The target is a bacterial MaoC family dehydratase.

Target sequence: MTIPTNVQDFMGELGAGVFENKLAHTLSEVAAGTVTHGDRATKGKVVIEITMTPVGDHDQLVLSHKLSMTVPTRRGKRSEEDTTETPMFVGKGGMMTATPPREEASGQFTLAESKPAR

Starting binder sequence: MSTRKPSDGGESFWDNPEFWSIETLEQLLENIRELERPNTPEALLRAAGDPGVARRMYRHFRRYANTERAFIRALLRRLR

This is the structural model for those sequences.
């Protein structure tokens, strides 16, 4: 069965935080430009496209994330896109992390006391 | 080649230095280091169990880290 993804944590792991910073500015700039230069025929748009591609036959994938923007301008519109990949490991319930799973001890009698880096 | 222009006179949308602070950019560099630390070739081989898969994952991690560092460092050079 699956476990719902924590969207805030997930977005923060893309590009080690670069993606969410870009998205925050993209949303504000497209909104402002659309108010200033948009009309019924010229609208602003922000698109997040996430594509997941398996790597091998284990619990690994490459998560491609594209941030696209279209913003109305005085001359018409400006469109830009940025695509980056974040390799991910898939754990219990479909949870994704950017770090490899630590080896747990061979049985439940072993205490794992390491602190994973975020 | 996601084709962000470096900060050499032609700017992409995300190269705007007003979007960034030195503090944020330095934190992002630290985030990249913290991501890279556990993603060693040995750890990737253990997780994948297949050397070919491990090499592909490692290549993806290196390309990703290098791309983001290059972006961050170009902005830091403009802000300092």
């Amino acid at each position: 069965m699956t476990i719902p993804t924590n969207v805030q944590d997930f977005m923060g792991e893309l590009g080690a935080g670069v993606f969410e910073n870009k998205l925050a500015h993209t949303l504000s700039e497209v909104a402002a430009g659309t108010v200033t230069h948009g009309d019924r025929a010229t609208k602003g748009k922000v698109v997040i496209e996430i594509t997941m591609t398996p790597v091998g036959d284990h619990d690994q994938l490459v998560l491609s994330h594209k941030l696209s923007m279209t913003v109305p301008t005085r001359r018409g519109k400006r469109s830009e896109e940025d695509t980056t990949e974040t390799p991910m490991f898939v754990g219990k319930g479909g949870m994704m992390t950017a770090t490899p799973p630590r080896e747990e001890a061979s049985g439940q009698f072993t205490l794992a006391e390491s602190k994973p880096a975020r | 080649m996601s084709t962000r222009k470096p900060s050499d006179g032609g700017e992409s949308f995300w190269d705007n230095p007003e979007f960034w602070s030195i503090e944020t950019l330095e934190q992002l560099l630290e985030n990249i280091r913290e991501l890279e630390r556990p993603n060693t070739p040995e750890a990737l081989l253990r997780a994948a169990g297949d050397p070919g898969v491990a090499r592909r994952m490692y290549r993806h991690f290196r390309r990703y880290a290098n791309t983001e560092r290059a972006f961050i460092r170009a902005l830091l050079r403009r802000l300092r």

All the structures and binding effects that follow are computed predictions, and none has been measured.

The first trial makes two edits to the binder, Phe13Asn and Phe71Lys, and predicted binding is far weaker than for the starting design. Phe13, in the binder's opening loop, lies against the target's Thr26, Glu29, Met69, Arg78 and Glu80. Asparagine makes hydrogen bonds there but loses touch with Thr26 and Met69. In the binder's third helix, Phe71 covers the target's Val18 and Lys22, whereas lysine gives up that packing and puts a positive charge beside Lys22. Either edit could do harm, and this trial cannot divide the blame. The starting design remains the running best.

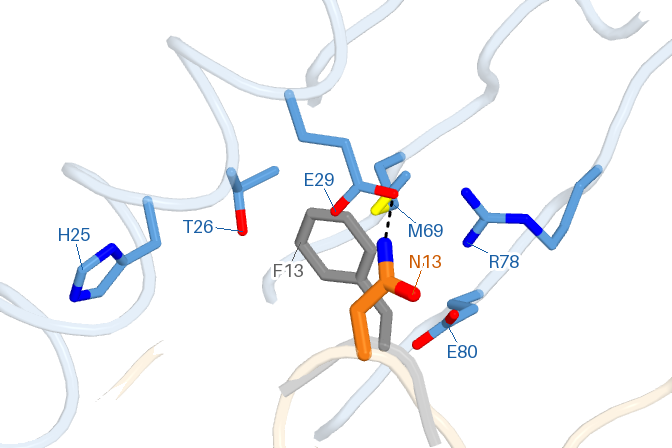
Phe13Asn, with the old side chain in gray, the new one in orange, and target residues including Glu29, Met69 and Arg78 in blue. Throughout, dashed lines are the polar contacts of just the one model drawn; the description keeps to bonds found in a majority of the models.

The second trial, Phe19Leu, gives a better predicted binder. Both side chains at this loop position touch the target's His25, and the backbone hydrogen bond to that histidine survives. Leucine drops the contact with the target's Glu29, while the binder's Phe13 now leans on His25 and stops packing against the target's Thr26 and Glu80. Perhaps the smaller residue lets the loop settle more comfortably, though the contacts offer no clear explanation. Leu19 is carried forward.

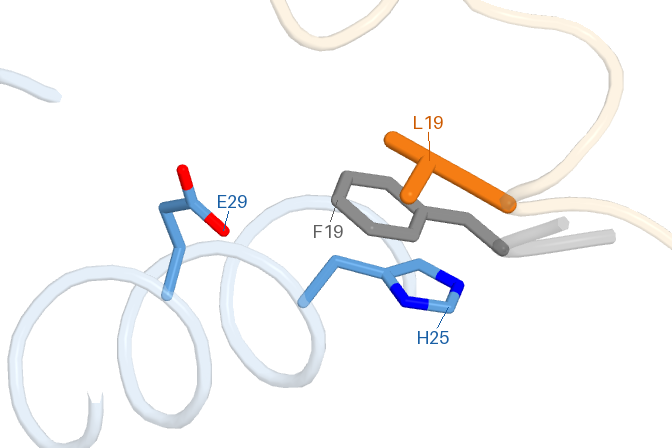
Phe19Leu beside the target's His25 and Glu29.

Next comes Trp14Glu, which scores far below the running best. The binder's Trp14 reaches from the loop across the target's Lys22, Leu67, Met69, Glu80, Glu81 and Asp82, and forms hydrogen bonds to Thr26 and the backbone of Lys22. Glutamate holds on to none of them. The likely cost is the loss of a broad ring that can both cover nonpolar surface and donate a hydrogen bond, compounded by a negative charge near an acidic stretch of the target.

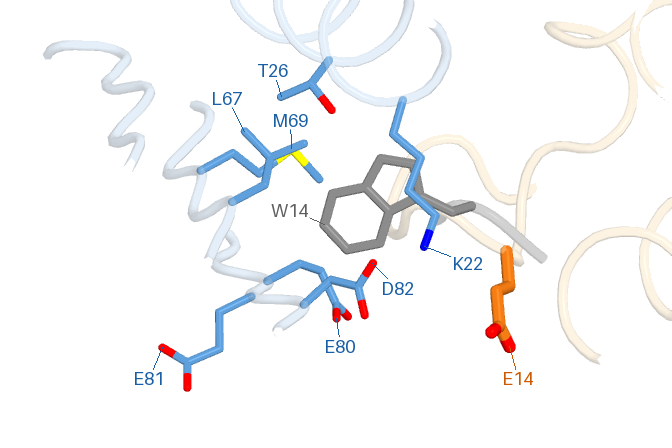
Trp14Glu with the target's Lys22, Thr26, Leu67, Met69 and Glu80 to Asp82.

The fourth trial pairs Asn39Met with Phe71Trp, and predicted binding is about the same. In the loop after the binder's first helix, methionine gives up a hydrogen bond to the backbone of the target's Ala98, keeps Pro100 and reaches Phe89. Tryptophan at binder position 71 covers the target's Val18 and Lys22, just as phenylalanine does. Both edits may be neutral, or their effects may cancel. Neither is kept.

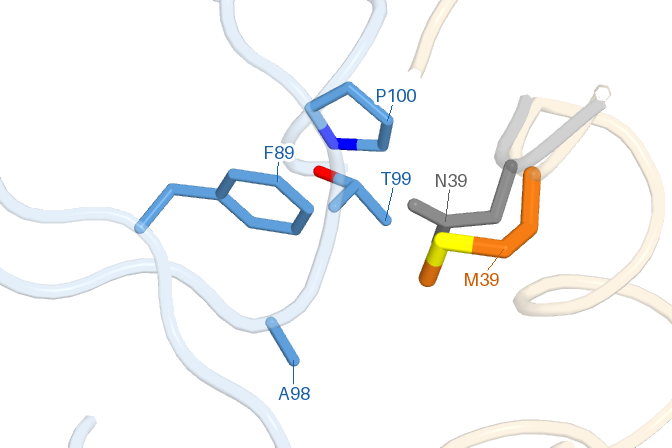
Asn39Met near the target's Phe89, Ala98, Thr99 and Pro100.

With Arg4His and Ser7Leu, the design scores level with the running best. The binder's Arg4 forms a salt bridge with the target's Asp82 but also sits near the like charge of Lys22, and the binder's Ser7 only grazes the target's Ser79 and Glu80. Neither replacement finds a lasting partner, which suggests that this early part of the loop contributes little on balance. The running best stays as it is.

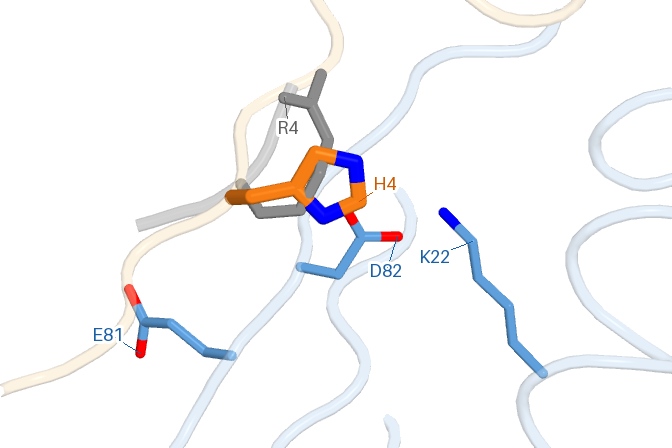
Arg4His with the target's Lys22, Glu81 and Asp82.

The sixth trial, Ile72Leu, leaves predicted binding essentially unchanged. From the binder's third helix, either residue rests against the target's Val18. The two are equal in size and both nonpolar, and this contact seems indifferent to where the side chain branches. Ile72 stays.

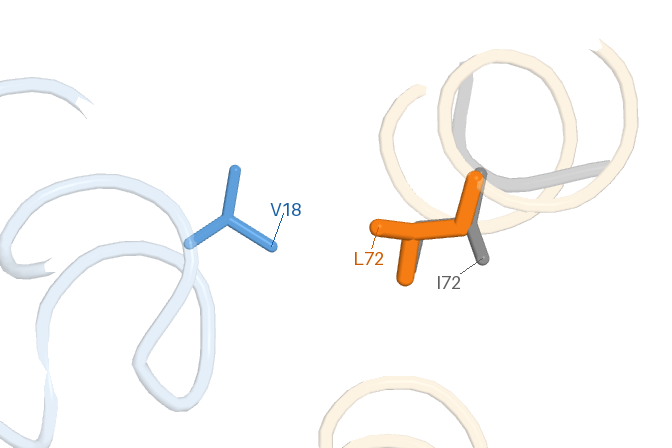
Ile72Leu next to the target's Val18.

Now take Ile32Val together with Ala48Ile: predicted binding is stronger. Position 32, in the binder's first helix, just brushes the target's Ala16 before and after. In the second helix, Ala48 hardly reaches the target's Gln60, but isoleucine sits against both Gln60 and Phe89. The binder's Leu44 also picks up the target's Pro100, while its Arg4 loses both the salt bridge and the nearby like charge. Filling the space beside Phe89 with a larger nonpolar group is a plausible reason for the gain, although neither edit is tested alone. Both join the running best.

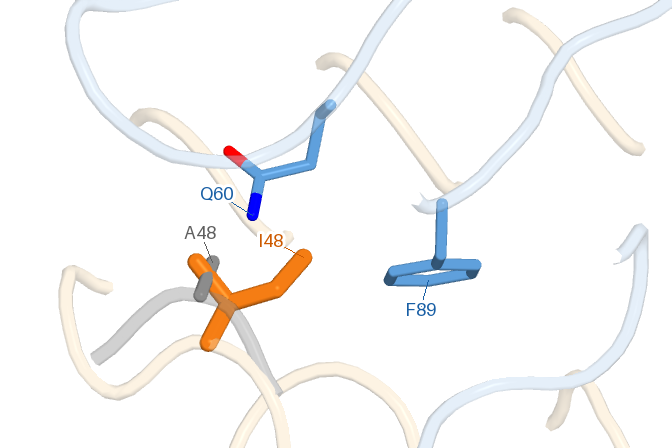
Ala48Ile beside the target's Gln60 and Phe89.

The eighth trial combines Leu44Phe and Glu68Asp, and the result is a far poorer predicted binder. In the running best, Leu44 of the second helix touches the target's Phe89 and Pro100, and Glu68 of the third helix touches the target's Gly15 and Val18. The variant cannot be placed reliably on the target, so we have no new contacts to read. A bulkier ring might crowd one site, or the shorter, less helix-friendly aspartate might unsettle the other, but these are guesses.

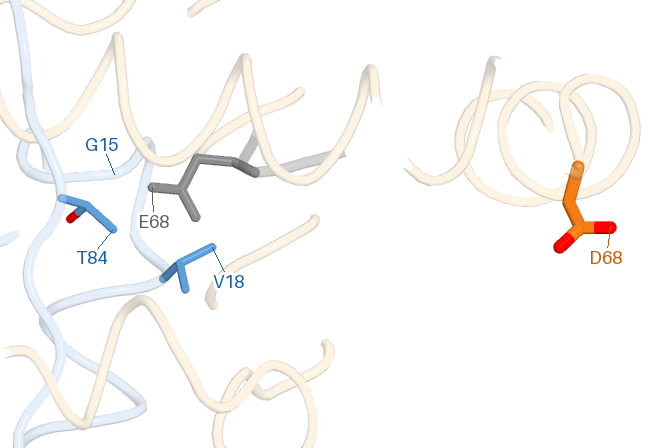
Glu68Asp, with the variant laid onto the earlier design's pose, near the target's Gly15, Val18 and Thr84.

The ninth trial makes Phe13Asn by itself, and it scores below the running best. At this stage the binder's Phe13 lies across the target's His25, Glu29 and Met69. Asparagine retains Glu29 and the backbone hydrogen bond to Glu80 but loses His25 and Met69, so the ring's coverage appears to matter. The drop is smaller than in the first trial, hinting that Phe71Lys carries its own cost, though the surrounding design now differs.

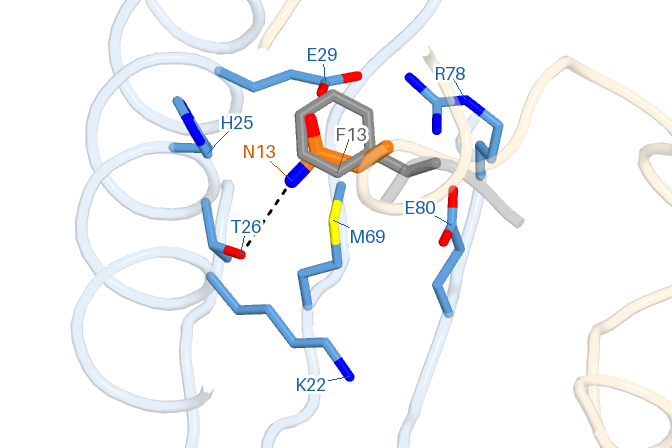
Phe13Asn among target residues including His25, Glu29, Met69 and Glu80.

When Phe13Gln is paired with Pro38Trp, predicted binding is weaker. Glutamine forms a hydrogen bond to the backbone of the target's His25, yet like asparagine it lacks the ring's packing against His25 and Met69. Tryptophan, at the end of the binder's first helix, touches the target's Thr99 as proline does. Elsewhere, the binder's Phe61 loses the target's Pro87 and Phe89. The result fits a need for a ring at position 13, but Pro38Trp may share responsibility.

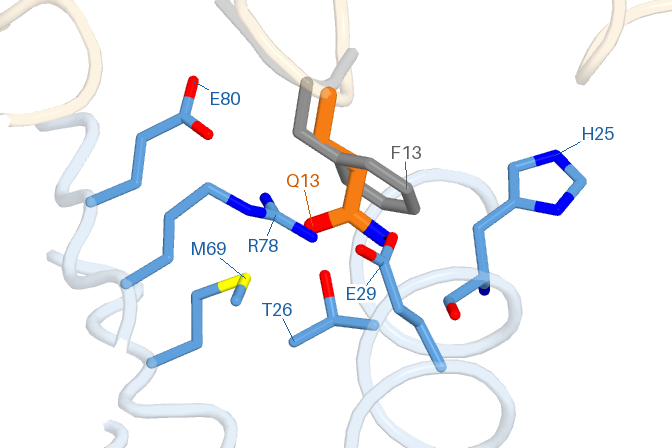
Phe13Gln with target residues including His25, Glu29, Met69 and Glu80.

The eleventh trial, Phe13Tyr with Phe61Tyr, yields a comparable predicted binder. The binder's Tyr13 preserves the contacts with the target's His25, Glu29 and Met69 and adds a hydrogen bond to the His25 backbone. In the third helix, Tyr61 preserves those with the target's Pro87, Phe89 and Ala98 and adds one to the Ala98 backbone. Why no gain? A hydroxyl must give up bonds to water to make such contacts, so the exchange may be roughly even. Both phenylalanines remain.

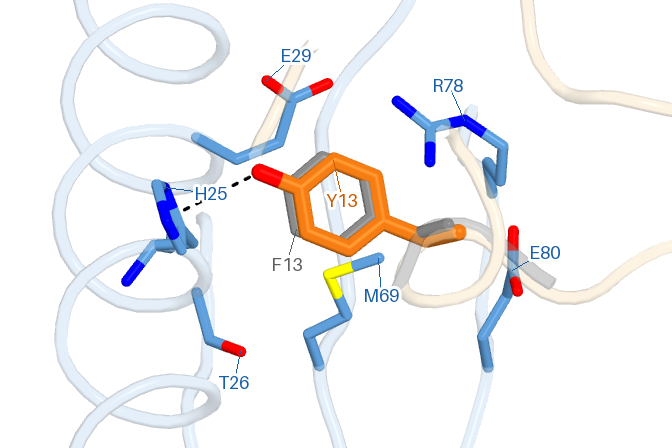
Phe13Tyr alongside target residues including His25, Glu29 and Met69.

With Trp14Asp, predicted binding is far weaker. Aspartate makes no stable contact, and the tryptophan's hydrogen bonds and its spread over the target's Leu67, Met69 and acidic strand all disappear. The binder's Phe13 and Trp20 gain contacts, evidently too little to compensate. Since both replacements tried here are acidic, we cannot separate the missing ring from charge repulsion.

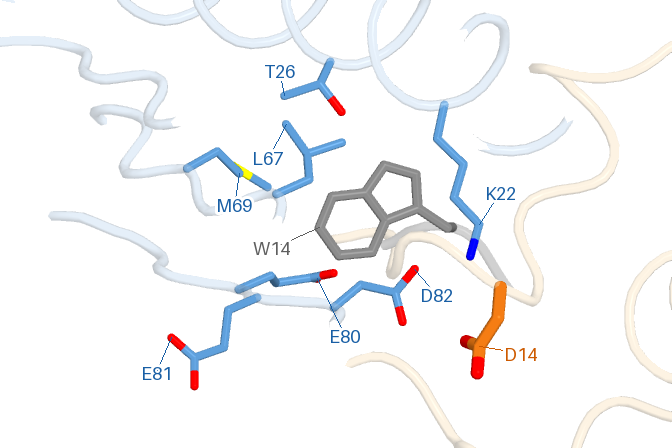
Trp14Asp with the target's Lys22, Thr26, Leu67, Met69 and Glu80 to Asp82.

The thirteenth trial, Met1Asn, scores about even with the running best. The binder's first residue has no persistent contact with the target in either form, so there is presumably little to gain or lose. The edit is set aside.

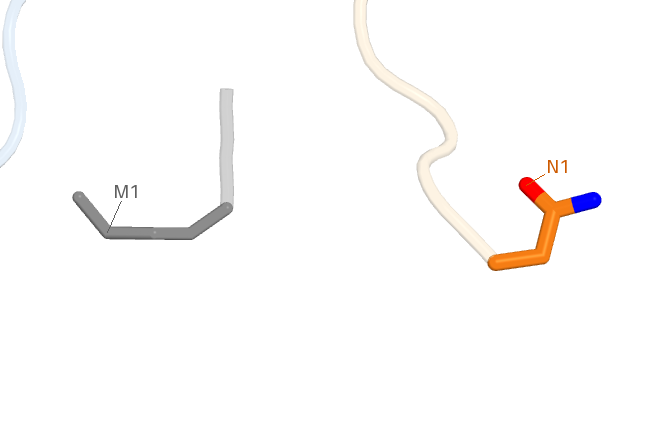
Met1Asn, with the old binder laid onto the new pose and no target residue close enough to draw.

Then comes Met57Ser, and predicted binding hardly moves. From the binder's third helix, Met57 touches the target's Val55, Gln60, Pro87 and Phe89. Serine replaces all that with a hydrogen bond to Gln60, and the binder's His60 and Phe61 lose some packing too. The new bond may offset part of the loss, but the contacts do not really account for the tie. Met57 is retained.

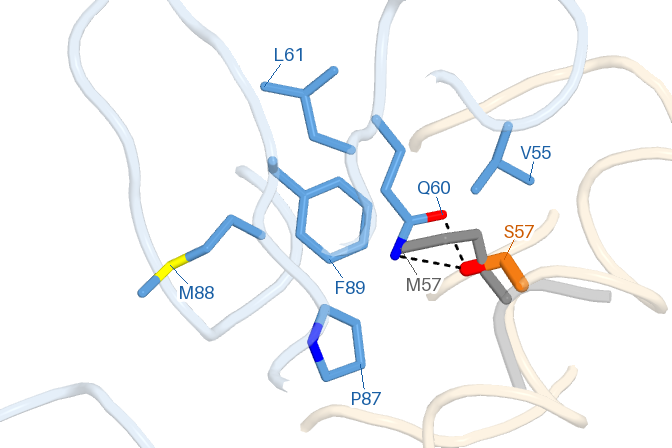
Met57Ser among target residues including Val55, Gln60, Pro87 and Phe89.

The fifteenth trial joins Pro38Val to Tyr64Met and scores above the running best. Valine keeps the contact with the target's Thr99 and extends to Pro100. In the binder's third helix, methionine stays against the target's Thr86 and Pro87, giving up tyrosine's packing against Gly15 and its hydrogen bonds to the backbone of Glu13, Gly15 and Ala16. The binder's Trp20 and Leu35 gain the target's His25 and Ala16, respectively. A better nonpolar fit may outweigh the lost bonds, but we cannot credit either edit alone. Both are carried forward.

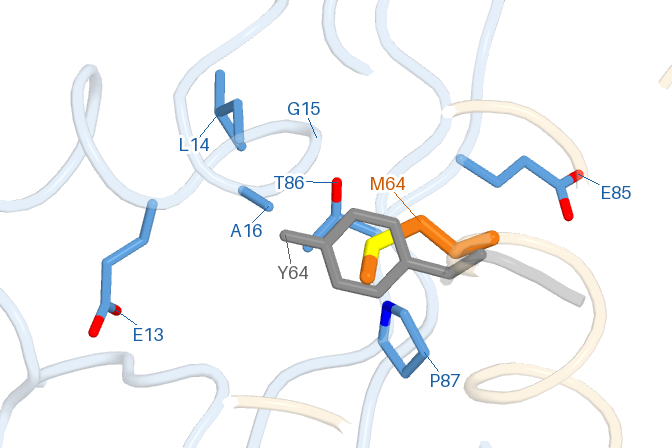
Tyr64Met near target residues including Gly15, Ala16, Thr86 and Pro87.

The sixteenth trial, Ala47Met, gives much the same predicted binding. In the binder's second helix, alanine touches the target's Pro101, whereas methionine touches Phe89. One nonpolar contact apparently stands in for another, and the edit is not kept.

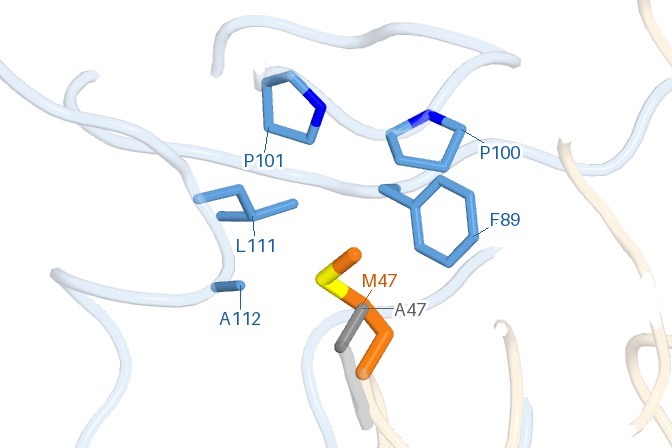
Ala47Met with target residues including Phe89, Pro100 and Pro101.

The best design overall is therefore the one from the fifteenth trial. It carries Phe19Leu, Ile32Val, Pro38Val, Ala48Ile and Tyr64Met, and it is a far better predicted binder than the start, with a confidently modelled interface.

Final binder sequence: MSTRKPSDGGESFWDNPELWSIETLEQLLENVRELERVNTPEALLRAIGDPGVARRMYRHFRRMANTERAFIRALLRRLR

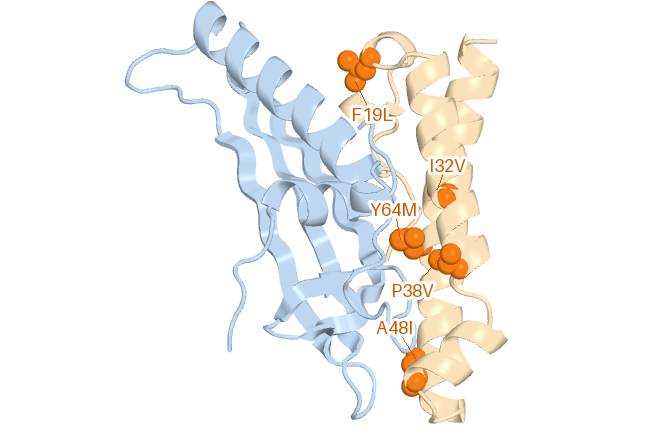
The whole final complex, with the target in pale blue, the binder in pale orange, and side chains that differ from the start as orange spheres.

So what does this target want from a binder? The predictions favor aromatic side chains in the binder's opening loop: tryptophan at 14, spanning the target's Lys22, Leu67, Met69 and acidic strand, and phenylalanine or apparently tyrosine at 13, over the target's His25 and Met69. At binder position 19, leucine is preferred to phenylalanine.

Along the helices, they favor nonpolar side chains around the target's Pro87, Phe89 and Pro100, supplied by the binder's Val38, Leu44, Ile48, Phe61 and Met64, although these positions are only tested in paired edits. The target's Val18 is covered by the binder's Leu28, Glu68, Phe71 and Ile72. Binder positions 47, 57 and 72 accept the alternatives tried, as do 1, 4 and 7.

The predictions argue against acidic residues at binder position 14, polar amides at 13, the pairing of Leu44Phe with Glu68Asp, and probably a positive charge at 71 beside the target's Lys22. On the whole, they favor well-fitted aromatic and aliphatic contact over extra hydrogen bonds.